User: How does a small protein grip a surface crowded with charged, flexible side chains that are already comfortable in water? The target is a bacterial ferric uptake regulation protein, and the binder is an 83-residue miniprotein.

Target: MSNKRNTKQFQAIQSVFENAGRPLSIEEVELESLKILDSIGQRTIYRIVRRMQEEDEIVTVKVPGRADRYELSSRAAKHHHHFHCNECDRYFDIDGCPGGLDKLVPKGFVLTNHELVLSGICKSCK

Starting binder: MSREEVYARLTPELYDRFHSLAYNIMKDLEAGADPRETLRKYAGRVKDPEDRRLFFYFVLYFFVDADEPADLELIAAAREALQ

Structure prediction before any mutation:
């Protein structure tokens, strides 16, 4: 019983991430998964997401002051940043990196990492 | 409270807080903690009684799955807490 049901749930969640093309919250994964599945709880989604993380299929996108998002490792492998839409609360991938960040670093300091989140209004909410 | 009423009461801030508590519940249960004690532990961090009651509904409607055998004890515990 659980083996066949767990396989369907796992495949559904994989499909949700593949089709989304952006970081998703657990709530967003649930909503999209229920278009495919009769039922699923967020605890089960968490278990599957953690399994996918352990298998390097998905990564966590940290969001200051908000619940984590998740996206495919293949998308995260590009050095890209995120856009937050203030209207719909969705996160989107931004390709590329602004130049000149090393120039902002104090003299004698070494830049080893950065993260960038832009905020505004997405195309659908404009 | 219906699922729709619970969802309407979940502000983004409150949802994020409940989400974090539910994640911690999941981690403790995976480590072998007792479902009833774990639910009590994390629900107890929600000091406002109305929010704590809403947290139990969040657990029942969004976190657990009645068709998942591993969730049944947690379901029972949350239902008892709402009695």

Expert: It has to repay the cost of displacing that water with complementary charges, hydrogen bonds and close packing. Every structure and every effect on binding here is a computed prediction, not a measurement. Each design is compared with the baseline, the best so far. That is initially the starting binder, which has no reliable placement on the target.

User: What does H19L, in the binder's second helix, do?

Expert: The calculation disfavors it. Leucine replaces a polar ring with a hydrophobic branch, but neither version docks convincingly, so contacts cannot explain the result.

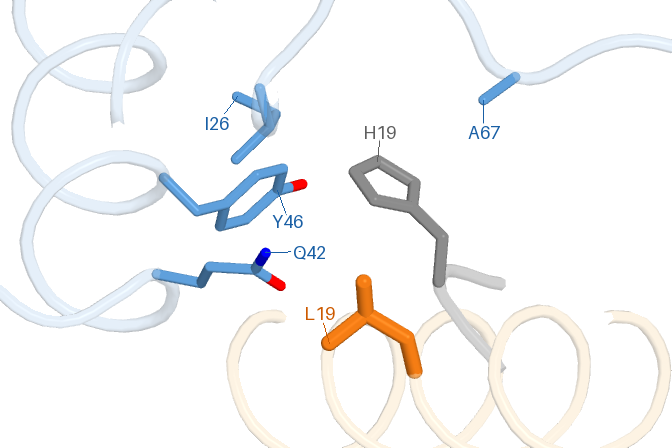
H19L near target Ile26, Gln42, Tyr46 and Ala67, with the old side chain gray, the new one orange and target residues blue. These views use one predicted model apiece and draw its polar contacts as dashes; the discussion ignores those that don't recur across predictions.

User: And E30Y, further along that helix?

Expert: It is disfavored too. An acid gives way to an aromatic ring, and the binding geometry stays uncertain.

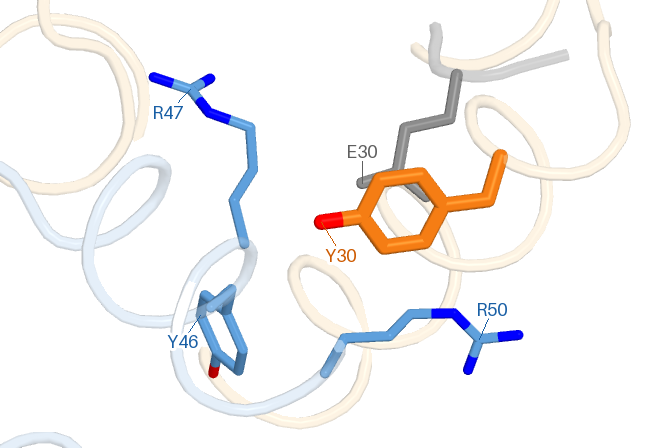
E30Y with target Tyr46, Arg47 and Arg50.

User: What about E68S, in a binder loop?

Expert: This mutation is also disfavored. Serine is shorter and uncharged, but there is no dependable interface in which to trace the effect.

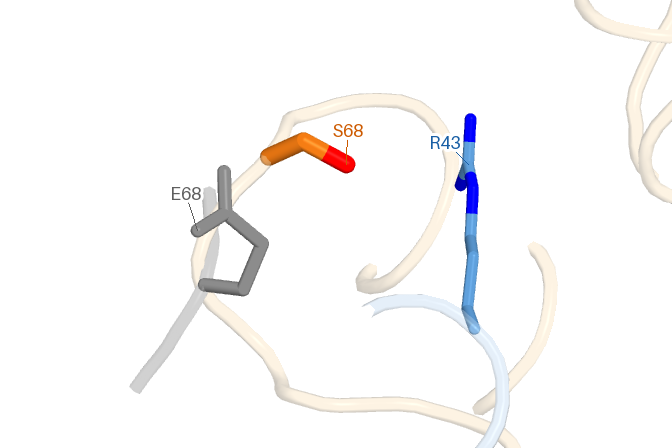
E68S near target Arg43, with the old binder laid onto the new pose.

User: Suppose K27Y and E30R go in together.

Expert: The pair is disfavored by the calculation. The second helix trades a lysine for a ring and an acid for a base. Placement remains unsettled, and the two effects cannot be separated.

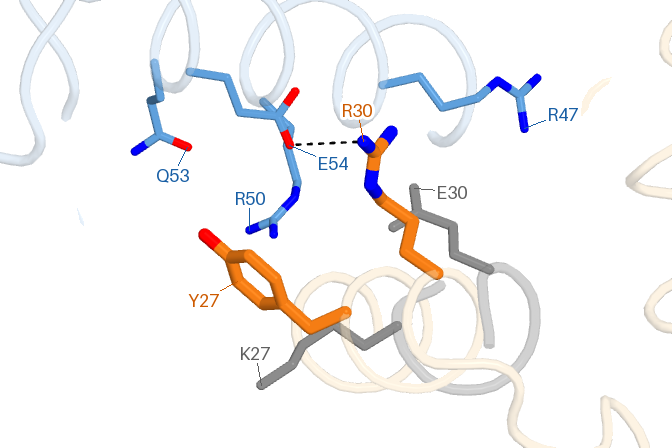
K27Y and E30R with target Arg47, Arg50, Gln53 and Glu54.

User: How does E68D fare?

Expert: The calculation is indifferent. Aspartate keeps the charge on a shorter arm, and the binder still finds no clear seat. The starting sequence remains the baseline.

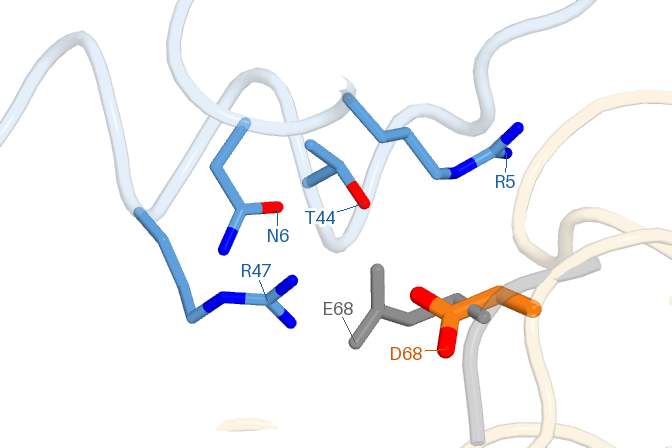
E68D with target Arg5, Asn6, Thr44 and Arg47.

User: What happens with S20A and A70D?

Expert: They are strongly favored, and the binder now has a well-defined pose. Its Asp70, in the fifth helix, forms a salt bridge with target Arg47 and hydrogen-bonds through its backbone to target Arg43. Ala20 makes no consistent contact, though alanine may stabilize the second helix. An added acid plausibly suits these arginines, but neither mutation can take the credit alone. Both enter the baseline.

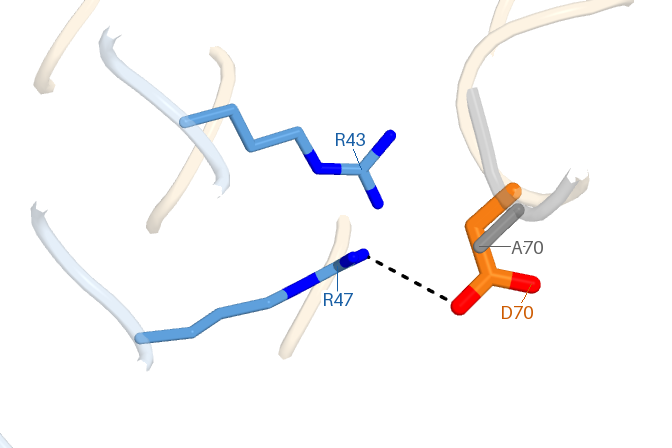
A70D with target Arg43 and Arg47.

User: From there, what does M26L do?

Expert: The calculation strongly disfavors it. Binder Met26, in the second helix, rests against target Arg43 and Tyr46, and with leucine the pose is no longer reliable. A shorter, branched side chain may be unable to lie along those residues.

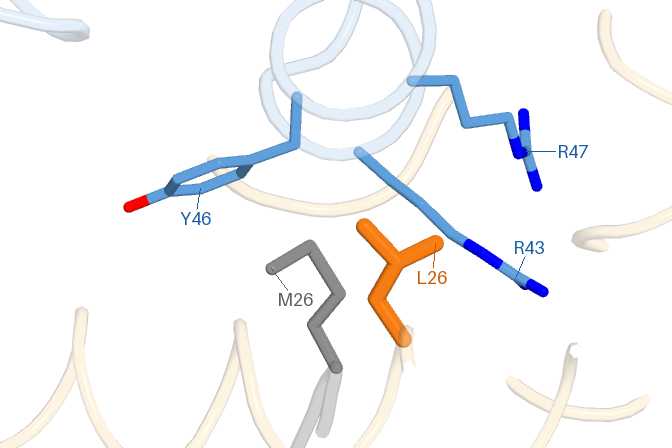
M26L with target Arg43, Tyr46 and Arg47.

User: And A20S with E68D?

Expert: That combination is disfavored. Binder Glu68 forms salt bridges with target Arg5 and Arg47. Asp68 keeps Arg47 and hydrogen-bonds to target Thr44, but loses Arg5. Position 20 has no lasting contact either way. Shorter reach could be the cost, though the restored serine may contribute.

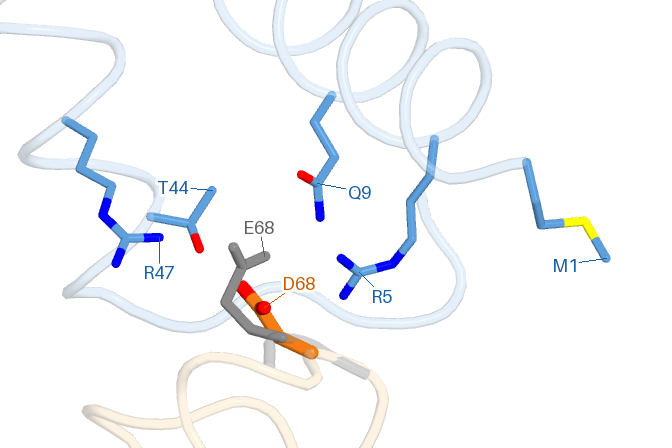
E68D with target Met1, Arg5, Gln9, Thr44 and Arg47.

User: What about F63W, in the binder's fourth helix?

Expert: It makes little difference to the calculation. Both residues pack against target Gln42 and Arg43 and make backbone-to-backbone hydrogen bonds with them. Tryptophan also reaches target Tyr46, with no evident benefit, so Phe63 stays.

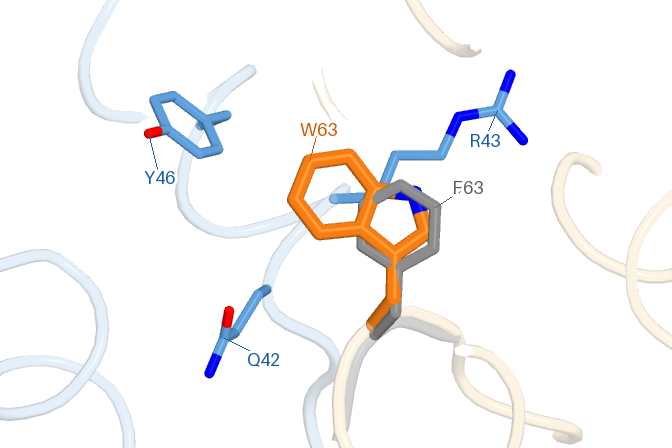
F63W with target Gln42, Arg43 and Tyr46.

User: How does M26Y compare?

Expert: The calculation favors it, and it joins the baseline. Where methionine lies against target Arg43 and Tyr46, tyrosine lies against Tyr46 and Arg47. Binder Leu29 now packs on Arg43, and binder Glu30 gains a salt bridge with Arg47. A long, flat ring probably suits this patch of aromatic and guanidinium groups.

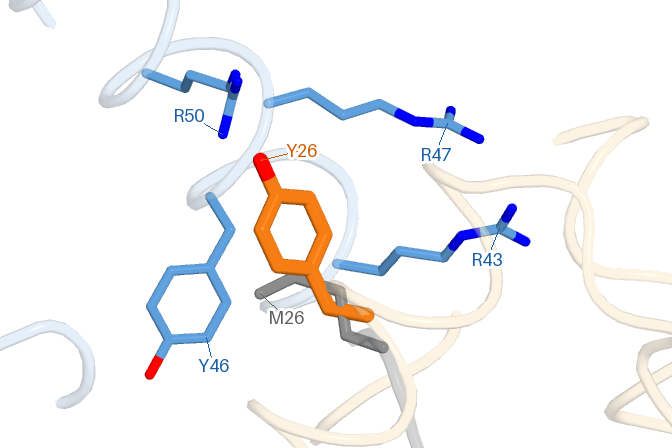
M26Y with target Arg43, Tyr46, Arg47 and Arg50.

User: What does D16E do in the same helix?

Expert: The prediction is essentially unchanged. Binder Asp16 forms a salt bridge with target Arg66, whereas glutamate sits near the like charge of target Asp89. Binder Asp67 also loses its hydrogen bond to target Ser39. These changes look costly, so the contacts do not explain the tie. Asp16 is kept.

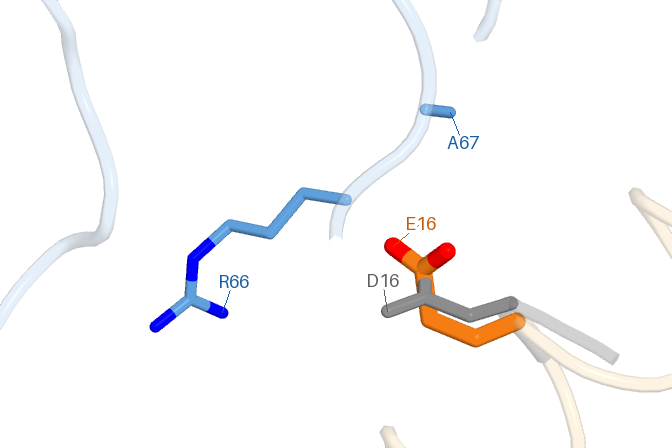
D16E with target Arg66 and Ala67.

User: And R40E, in the binder's third helix?

Expert: It is favored and carried forward, although neither residue holds a contact with the target. Elsewhere, binder Arg3 gains packing against target Glu30 and Leu34 and a hydrogen bond to the Ile40 backbone. Binder Tyr7, His19 and Leu29 lose contacts with target Glu27, Ile26 and Arg43, respectively. A more negative binder may suit this arginine-rich face, but that is an inference.

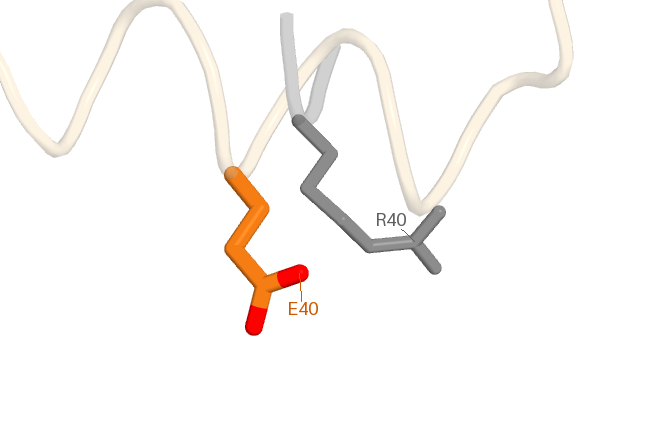
R40E, with no target residue close enough to be drawn.

User: What about F62Q, in the fourth helix?

Expert: The calculation disfavors it. Binder Phe62 packs against target Gln42, Arg43 and Tyr46. Glutamine keeps the backbone hydrogen bonds to Gln42 and Arg43 and adds a bond to Gln42, but packs only on that residue. The pose shifts, and binder Arg3 loses its new contacts. Polar bonding apparently cannot replace the ring's broad surface.

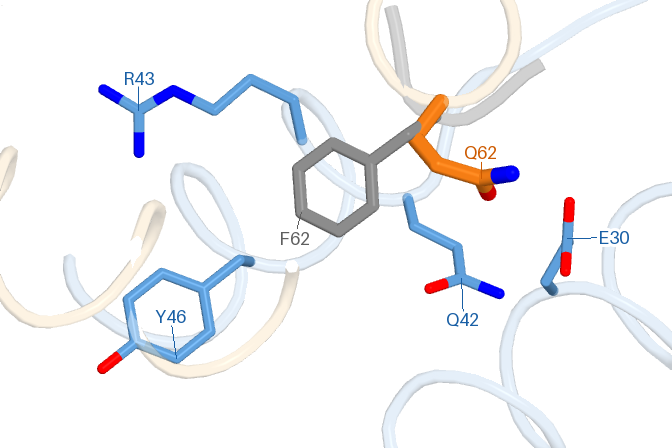
F62Q with target Glu30, Gln42, Arg43 and Tyr46.

User: Suppose Y26M is combined with E68D.

Expert: Together they are heavily disfavored. In the current baseline, binder Tyr26 packs on target Arg43, Tyr46 and Arg47 and hydrogen-bonds to Arg50, while methionine retains only Tyr46. Binder Glu68 now forms salt bridges with target Arg43 and Arg47, whereas aspartate just grazes Arg5 and Thr44. Both positions lose contacts, so this design cannot apportion the cost.

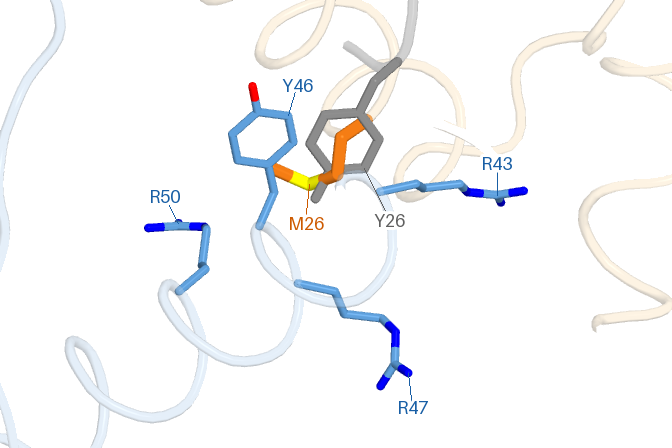
Y26M with target Arg43, Tyr46, Arg47 and Arg50.

User: What does D65F do in the binder's loop?

Expert: It is strongly disfavored by the calculation. Binder Asp65 hydrogen-bonds to target Gln9, Thr44 and the Gly41 backbone, packs on Ile40, and bonds through its own backbone to Arg5. Phenylalanine merely leans on target Arg5 and Ser39. This polar niche seems to need a small hydrogen-bond acceptor, a role that a phenyl ring cannot fill.

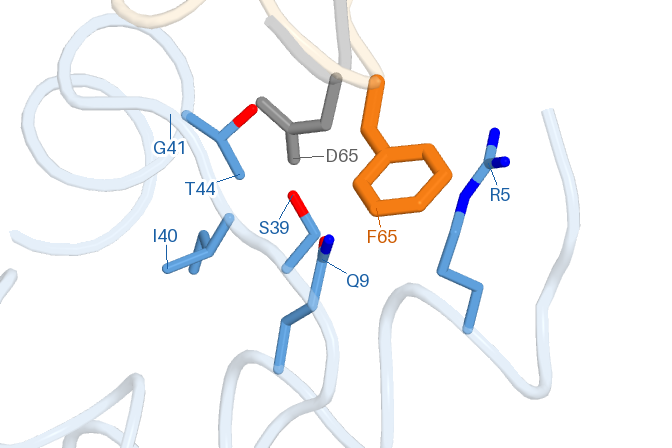
D65F with target Arg5, Gln9, Ser39, Ile40, Gly41 and Thr44.

User: How does Y26H fare?

Expert: The calculation disfavors it by a wide margin. Histidine packs on target Arg43 and Tyr46 and hydrogen-bonds to Arg43, but misses Arg47 and Arg50, and the pose shifts. Aromatic character alone seems insufficient without tyrosine's reach.

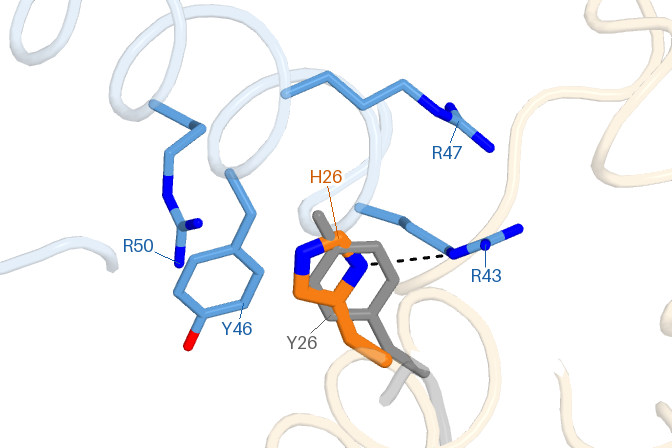
Y26H with target Arg43, Tyr46, Arg47 and Arg50.

User: And Y26M by itself?

Expert: It is strongly disfavored. Methionine again keeps only target Tyr46, and binder Arg3 loses its packing on target Glu30 and Leu34 and its bond to Ile40. Binder Phe63 gains contacts with target Gln42 and Arg43, which do not compensate. Removing tyrosine therefore incurs a large penalty even with Glu68 intact.

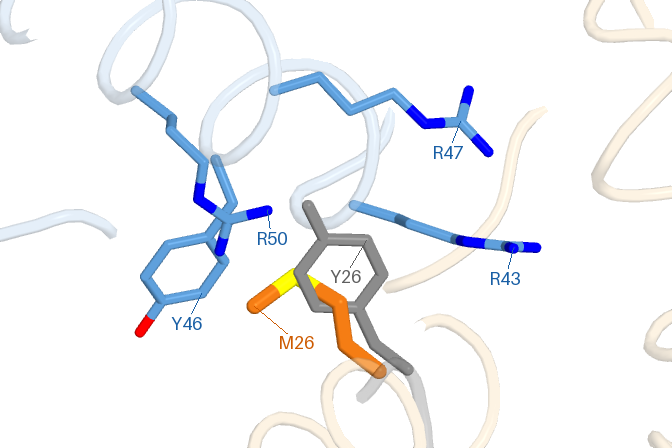
Y26M with target Arg43, Tyr46, Arg47 and Arg50.

User: Which design is best overall?

Expert: The one carrying S20A, M26Y, R40E and A70D. The calculation favors it far above the start, and its predicted interface is well defined.

Final binder: MSREEVYARLTPELYDRFHALAYNIYKDLEAGADPRETLEKYAGRVKDPEDRRLFFYFVLYFFVDADEPDDLELIAAAREALQ

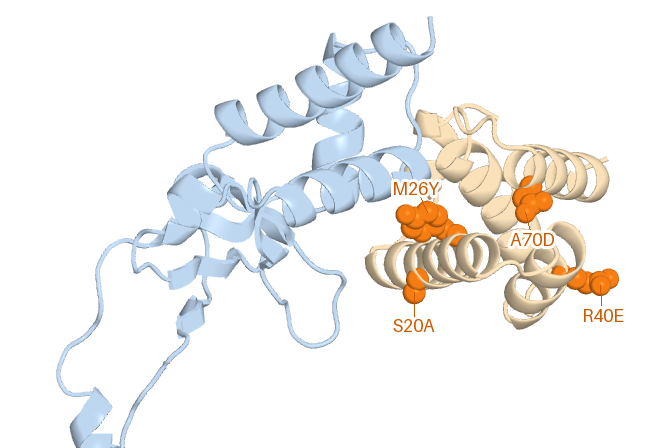
The final complex, with the target pale blue, the binder pale orange and side chains that differ from the start as orange spheres.

User: So what does this target want from a binder?

Expert: The predictions favor aromatic rings against the target helix bearing Gln42, Arg43, Tyr46, Arg47 and Arg50, with acids around them. Binder position 26 does best with tyrosine, which spans from Arg43 to Arg50. Position 62 prefers phenylalanine to glutamine, while 63 accepts phenylalanine or tryptophan. Position 65 favors aspartate for the polar niche at target Gln9, Gly41 and Thr44.

In the final model, binder Glu30, Asp67, Glu68 and Asp71 pair with target arginines, and binder Arg3 and Tyr7 engage target Glu30, though these roles rest mainly on modelled contacts. Ala20, Glu40 and Asp70 belong to favored designs but hold no steady final contact, so any benefit may be indirect.

The predictions argue against leucine, histidine or methionine in place of Tyr26, against losing the ring at 62, and against a bulky hydrophobe at 65. They also suggest caution about shortening Glu68, although in a well-defined pose that mutation appears only alongside others.